# A helical minibinder against a LuxR-related regulator

A lone tyrosine, set among lysines near the end of a helix, marked the site studied on the target, a LuxR C-terminal-related transcriptional regulator from Actinomycetota.

Target sequence: MPEPLLEPLSESETRLLRYLPTNLSVPEIAEELYVAASTAKTHVKHIYGKLGVHSRAEAVERARALGLLAPSSLERR

Starting 72-residue minibinder: SPDAALEERFDELFDLADENPELAEEYLAVAREALRRFLRRHPDLDSPEAQQVINDYRGIEAGLIREIRAAQ

A model of the two together, with the target as the first chain:
Amino acid sequence: MPEPLLEPLSESETRLLRYLPTNLSVPEIAEELYVAASTAKTHVKHIYGKLGVHSRAEAVERARALGLLAPSSLERR
Amino acid sequence: SPDAALEERFDELFDLADENPELAEEYLAVAREALRRFLRRHPDLDSPEAQQVINDYRGIEAGLIREIRAAQ
Repeated sequence: MPEPLLEPLSESETRLLRYLPTNLSVPEIAEELYVAASTAKTHVKHIYGKLGVHSRAEAVERARALGLLAPSSLERR
Repeated sequence: SPDAALEERFDELFDLADENPELAEEYLAVAREALRRFLRRHPDLDSPEAQQVINDYRGIEAGLIREIRAAQ
């Protein structure tokens, strides 16, 4: 049985997670979300903590494995 | 202060981790020490804010342990 997240992502963390597969920098993601860059970085740390990863690439990989991200082909549509 | 310096190094290593895998062992050591100091220093560990900080460190720690073991 796959291990669920110990703690679910917050609404703000879920919104930010959708930008992690893109080419946007964390400051650029912050601009998209209307938050300070430091706030966005804090959300990234929380996402990494909840996913049990330490890098952006791992975070995307883990989130896809858990079904938290749409496949890229679906994003085109 | 020495706590502020450690937290600053943690934040720097957070930014460097993707491009600098050779730093993984230092990053793990810094993350562990930062959590240890937070647990000793923080007055209200039951607060949601403190629990989020603990979870952040523990999750990053887990990712680093996997990376270091995979490199062996």

All structures and binding effects described here were computed, and only experiments could confirm them.

On binder helix 1, F14 lay against that tyrosine, Y48, while D11 and D15 formed salt bridges with target lysines. Binder helix 3 ran from target H46 to the loop carrying G52 and H54. Each candidate was made from, and compared with, the best design so far, called the reference.

## Helix 3 and the target surface around G49

Changing G to N at position 59 was predicted to diminish binding greatly. Binder G59 had grazed target Y48, G49, G52 and V53, and the candidate could not be placed reliably. Helix 3 probably passed too close here to accommodate a larger residue.

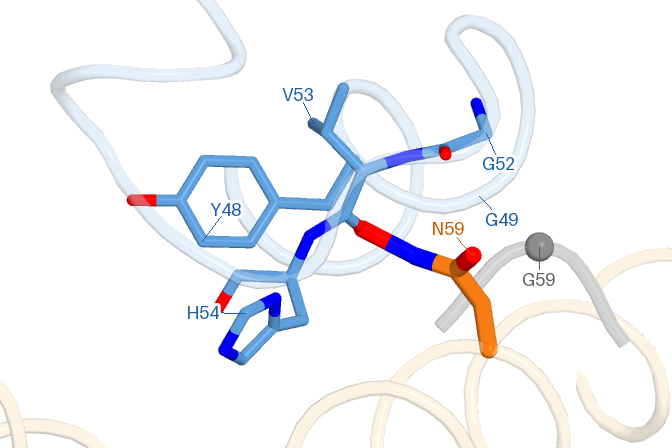
G to N at position 59 beside target Y48, G49 and G52, with the old residue gray, the new orange and the target blue. Throughout, dashed lines are the polar contacts of just the one model drawn; some don't hold up in repeat predictions, and the text doesn't count them.

The next candidate combined N to G at position 55, D to E at 56 and R to F at 66, and predicted binding fell sharply. Binder D56 had hydrogen-bonded to target H46, and R66 to the backbone of target G52. A phenylalanine side chain cannot donate such a bond, but no dependable structure emerged to separate the effects.

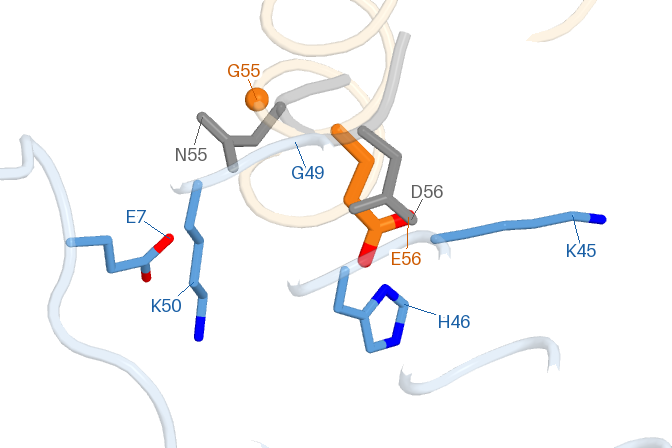
N to G at 55 and D to E at 56, overlaid on the reference pose near target K45, H46 and K50.

Together, Q to L at position 52, A to L at 62 and G to D at 63 were expected to diminish binding severely. Binder Q52 had rested on target H46, while A62 and G63 skimmed the target's G52 loop. Larger residues may have crowded that loop, although the candidate's placement was uncertain.

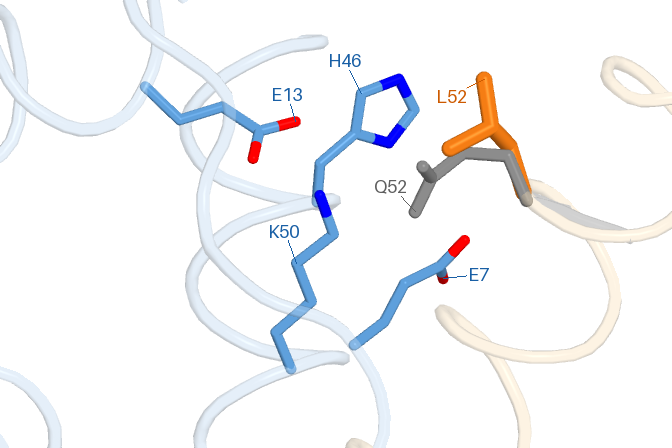
Q to L at 52, overlaid on the reference pose near target H46 and K50.

Pairing N to S at position 55 with G to Y at 59 diminished predicted binding. Both original residues had lightly touched target G49. No trustworthy arrangement was found, but the result again suggested limited room at position 59.

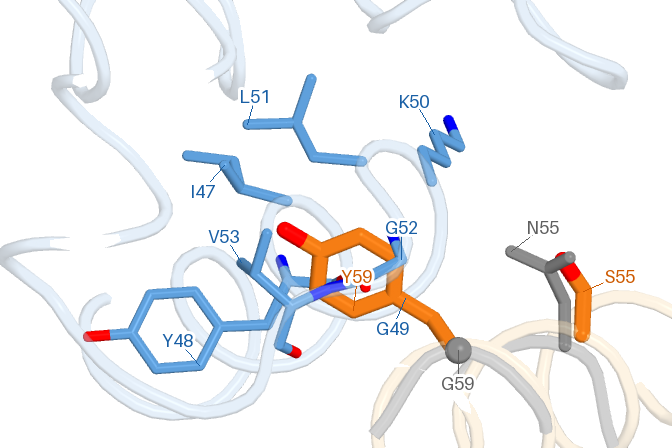
N to S at 55 and G to Y at 59, overlaid on the reference pose near target Y48, G49 and K50.

## Helix 1 and the target's lysines

With F to Q at position 14 and R to Q at 66, modelled binding dropped steeply. Binder F14 had nestled against target K41, V44, K45 and Y48, and R66 had bonded to the target backbone. The new contacts were unresolved, though polar glutamine seemed a poor substitute for a ring lying on largely nonpolar atoms.

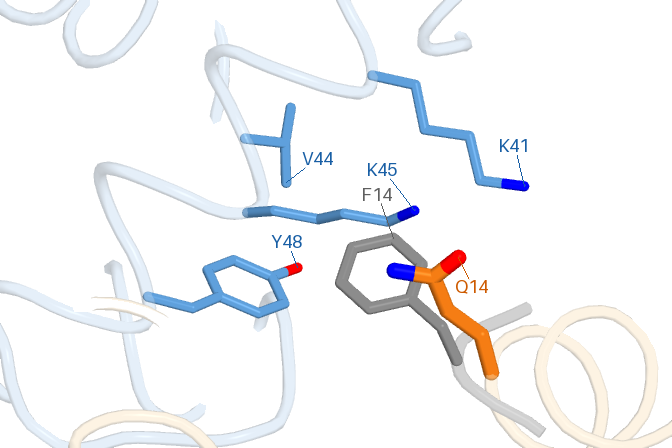
F to Q at 14, overlaid on the reference pose among target K41, V44, K45 and Y48.

On its own, D to W at position 15 was predicted to diminish binding greatly. Binder D15 had formed a salt bridge with target K41, and the candidate had no clear binding position. Lost charge, added bulk or both could have been responsible.

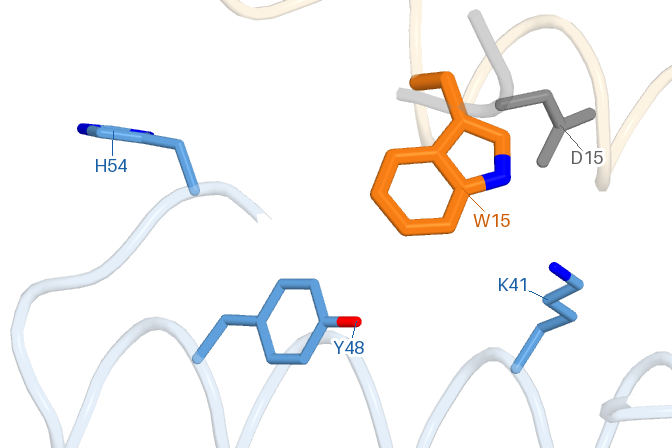
D to W at 15, with target K41, Y48 and H54.

## The flanks of the site, from H46 to S55

A candidate carrying Q to R at position 52, G to L at 63 and E to H at 67 showed much diminished computed binding. Binder Q52 had contacted target H46, G63 had brushed the target loop, and E67 had hydrogen-bonded to target H54. The new geometry was uncertain, and no single change could be blamed.

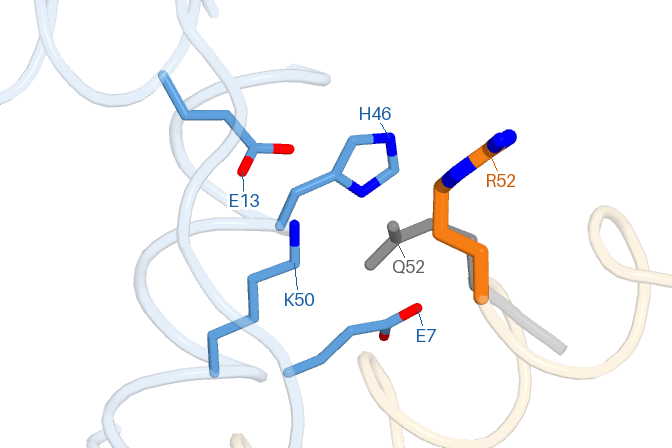
Q to R at 52, overlaid on the reference pose near target E13, H46 and K50.

Changing N to T at position 55 was predicted to boost binding greatly. Asparagine had only grazed target E7, G49 and K50, whereas threonine settled against G49 and K50. Its compact, methyl-bearing branch probably fitted this shallow surface more closely. This candidate replaced the starting design as the reference.

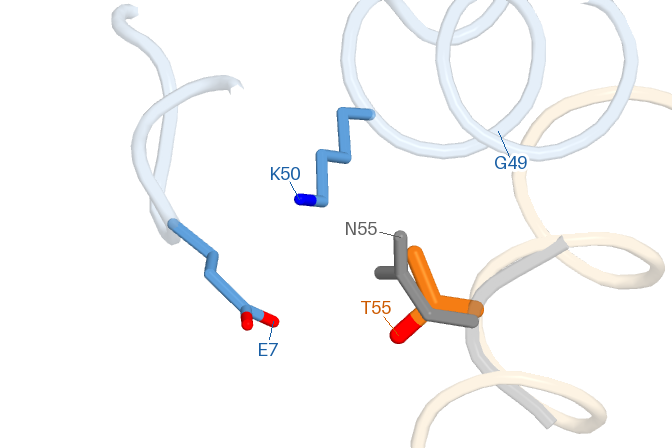
N to T at 55, with target E7, G49 and K50.

The combination of D to E at position 18 and I to L at 60 diminished modelled binding. Binder E18 kept the contact with target S55, and L60 leaned more fully on target H54. Elsewhere, however, binder R66 lost a salt bridge that it made with target E58 in the reference, which may have outweighed the closer packing.

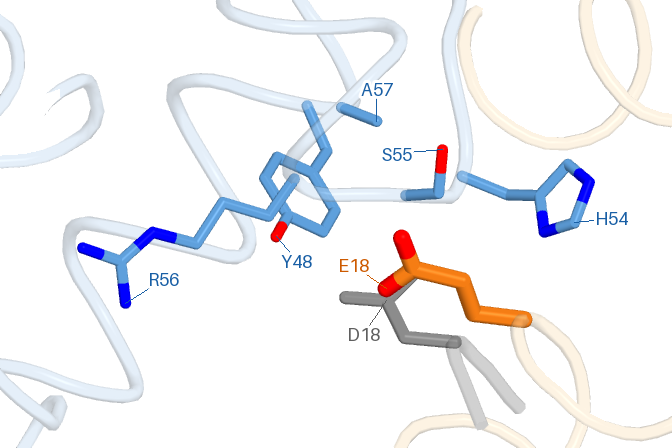
D to E at 18, with target H54, S55 and R56.

Introducing H to P at position 42 with D to T at 56 was expected to boost binding. Position 56 traded its hydrogen bond and packing with target H46 for packing against target K45, perhaps helped by threonine's methyl group. Position 42, in a binder loop, had no lasting target contact before or after, but could have acted indirectly. Both changes entered the reference.

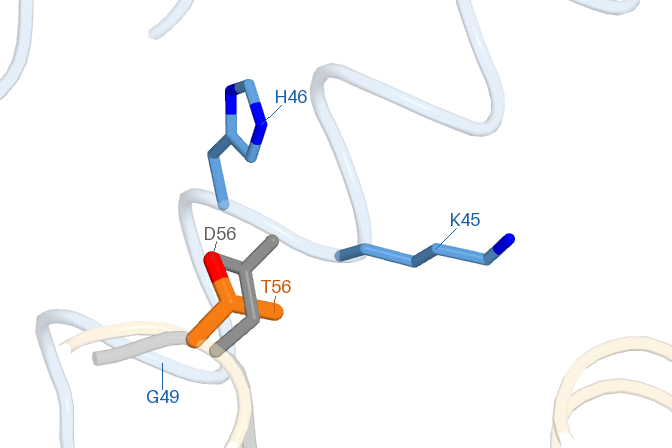
D to T at 56, with target K45, H46 and G49.

## The patch around Y48

Predicted binding was greatly diminished by F to G at position 14, G to L at 63 and L to T at 64. In the reference, binder F14 covered the Y48 patch, G63 shared a backbone hydrogen bond with target G52, and L64 lay against target H54. Lost nonpolar surface and crowding were plausible causes, though no reliable complex was obtained.

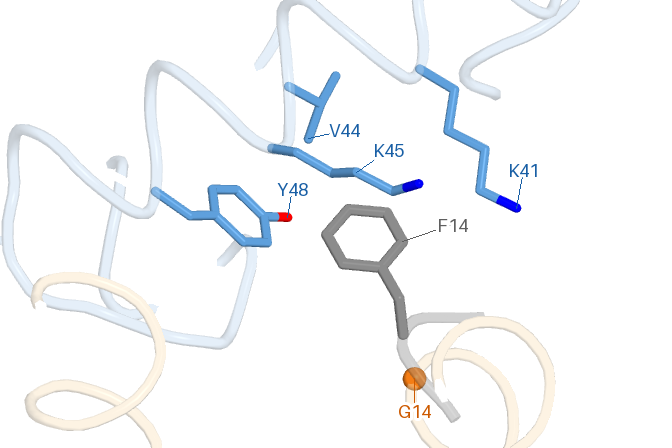
F to G at 14, overlaid on the reference pose among target K41, V44, K45 and Y48.

Combining F to W at position 14, Q to H at 52 and T to D at 55 also cut computed binding sharply. The replaced residues had contacted the target's Y48 patch, H46 and K50, respectively. Tryptophan may have been too large, but the candidate's uncertain placement left the cause open.

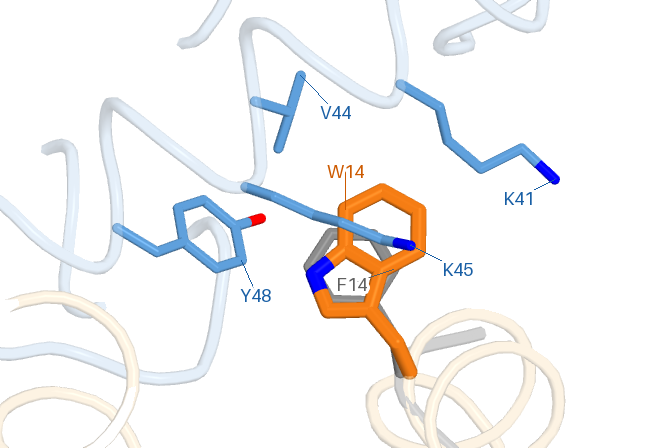
F to W at 14, with target K41, V44, K45 and Y48.

## The target loops carrying E7 and S55

Together, R to A at position 40, T to R at 55 and E to A at 61 were predicted to boost binding. Where threonine had rested on target K50, the long, positive arginine reached target E7, lying against it and forming a salt bridge. Binder I60 also gained contact with target H54. Positions 40 and 61 had no persistent target contact in either form, so the charge pair was a likely but unisolated cause. All three changes were carried forward.

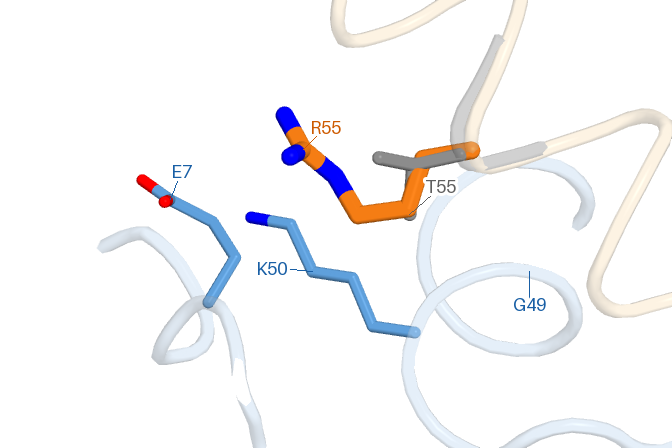
T to R at 55, with target E7, G49 and K50.

Changing F to T at position 10, D to L at 18 and L to Q at 64 strongly diminished expected binding. The original residues had lain against target K45, S55 and H54, respectively. The candidate could not be positioned with confidence, possibly because each change reversed the polar or nonpolar character of a contact.

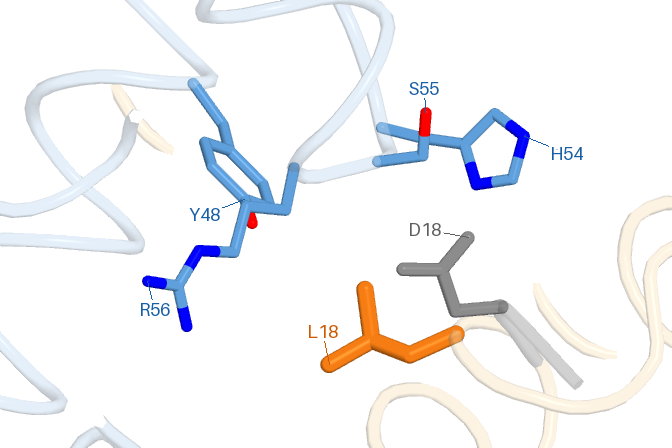
D to L at 18, overlaid on the reference pose near target H54, S55 and R56.

A large loss of predicted binding followed Q to Y at position 52 with R to P at 66. Binder Q52 had met target H46, while R66 engaged the target's G52 backbone and E58. Proline could replace neither arginine interaction and may have distorted helix 3, although the bound structure remained undetermined.

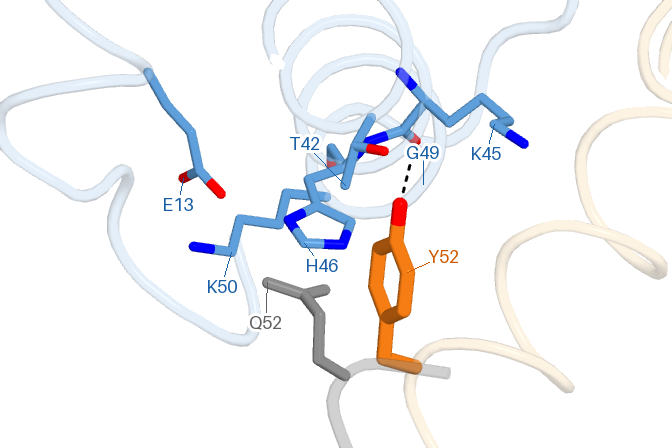
Q to Y at 52, with target K45, H46 and K50.

## The face formed by K41 and K45

Changing F to Y at position 14 was predicted to diminish binding greatly. Tyrosine still touched target K41, K45 and Y48 but lost V44. Binder D11 also lost its salt bridge to K41, and binder R55 came near the like-charged target K50. The added hydroxyl probably suited this nonpolar patch poorly and shifted the binder.

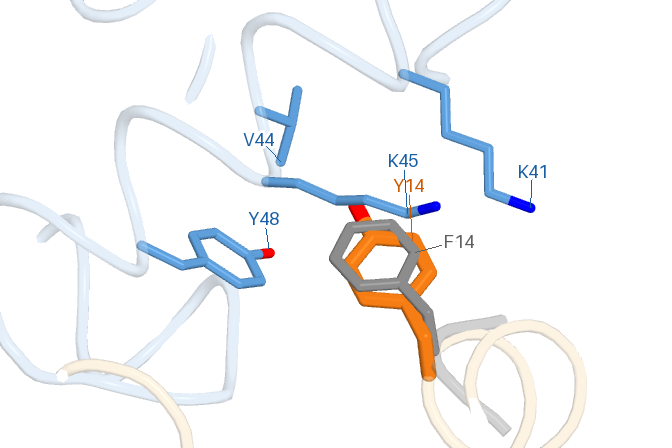
F to Y at 14, with target K41, V44, K45 and Y48.

With D to H at position 11 and E to D at 67, modelled binding was much diminished. Histidine touched and hydrogen-bonded to target K45, but the aspartate's salt bridges to K41 and K45 were gone. Binder D67 kept the contacts with target H54 yet sat near the negative target E58, and binder I60 lost its packing on H54. Lost attraction and new repulsion may both have contributed.

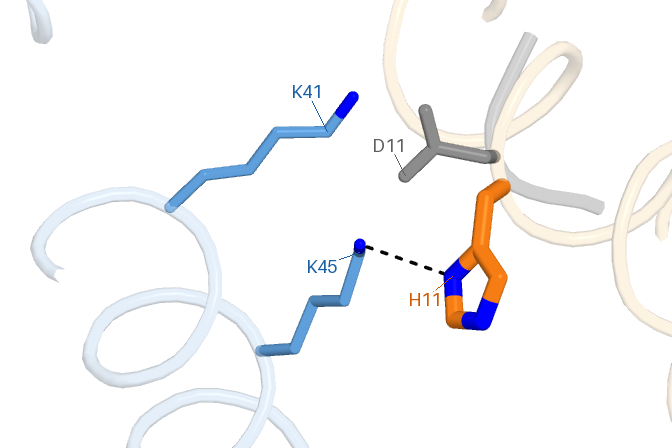
D to H at 11, with target K41 and K45.

## The interface as a whole

The best design overall had this sequence: SPDAALEERFDELFDLADENPELAEEYLAVAREALRRFLARPPDLDSPEAQQVIRTYRGIAAGLIREIRAAQ

It differed from the start by A40, P42, R55, T56 and A61. Together these changes were predicted to boost binding greatly, and the interface was modelled with confidence.

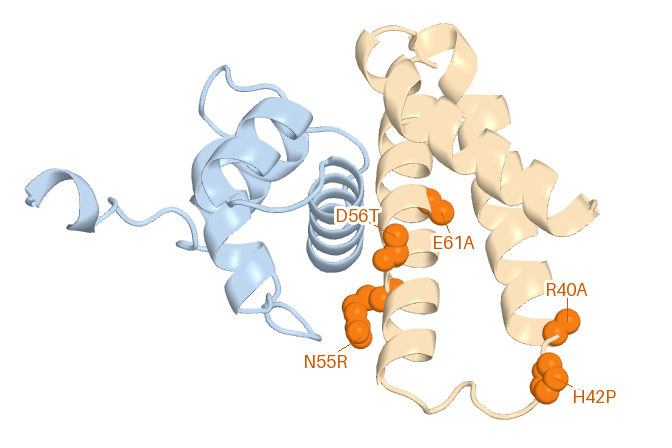
The final complex, with the target pale blue, the binder pale orange and the changed side chains as orange spheres.

On binder helix 1, the predictions favored phenylalanine at 14 against target V44 and Y48, with acidic residues at 11 and 15 for the neighboring lysines. Binder F10 and D18 stayed against target K45 and S55.

On helix 3, they favored glycine at 59 and a side chain at 55 that engaged the target, either threonine against K50 or, in the best design, arginine reaching E7. Evidence from combined changes also supported binder Q52 against target H46, T56 against K45, glycine at 63, I60, L64 and E67 around H54, and R66 spanning G52 and E58.

The predictions argued against adding bulk where helix 3 passed close to the target, removing the acids that faced its lysines, and replacing binder F14, even with tyrosine.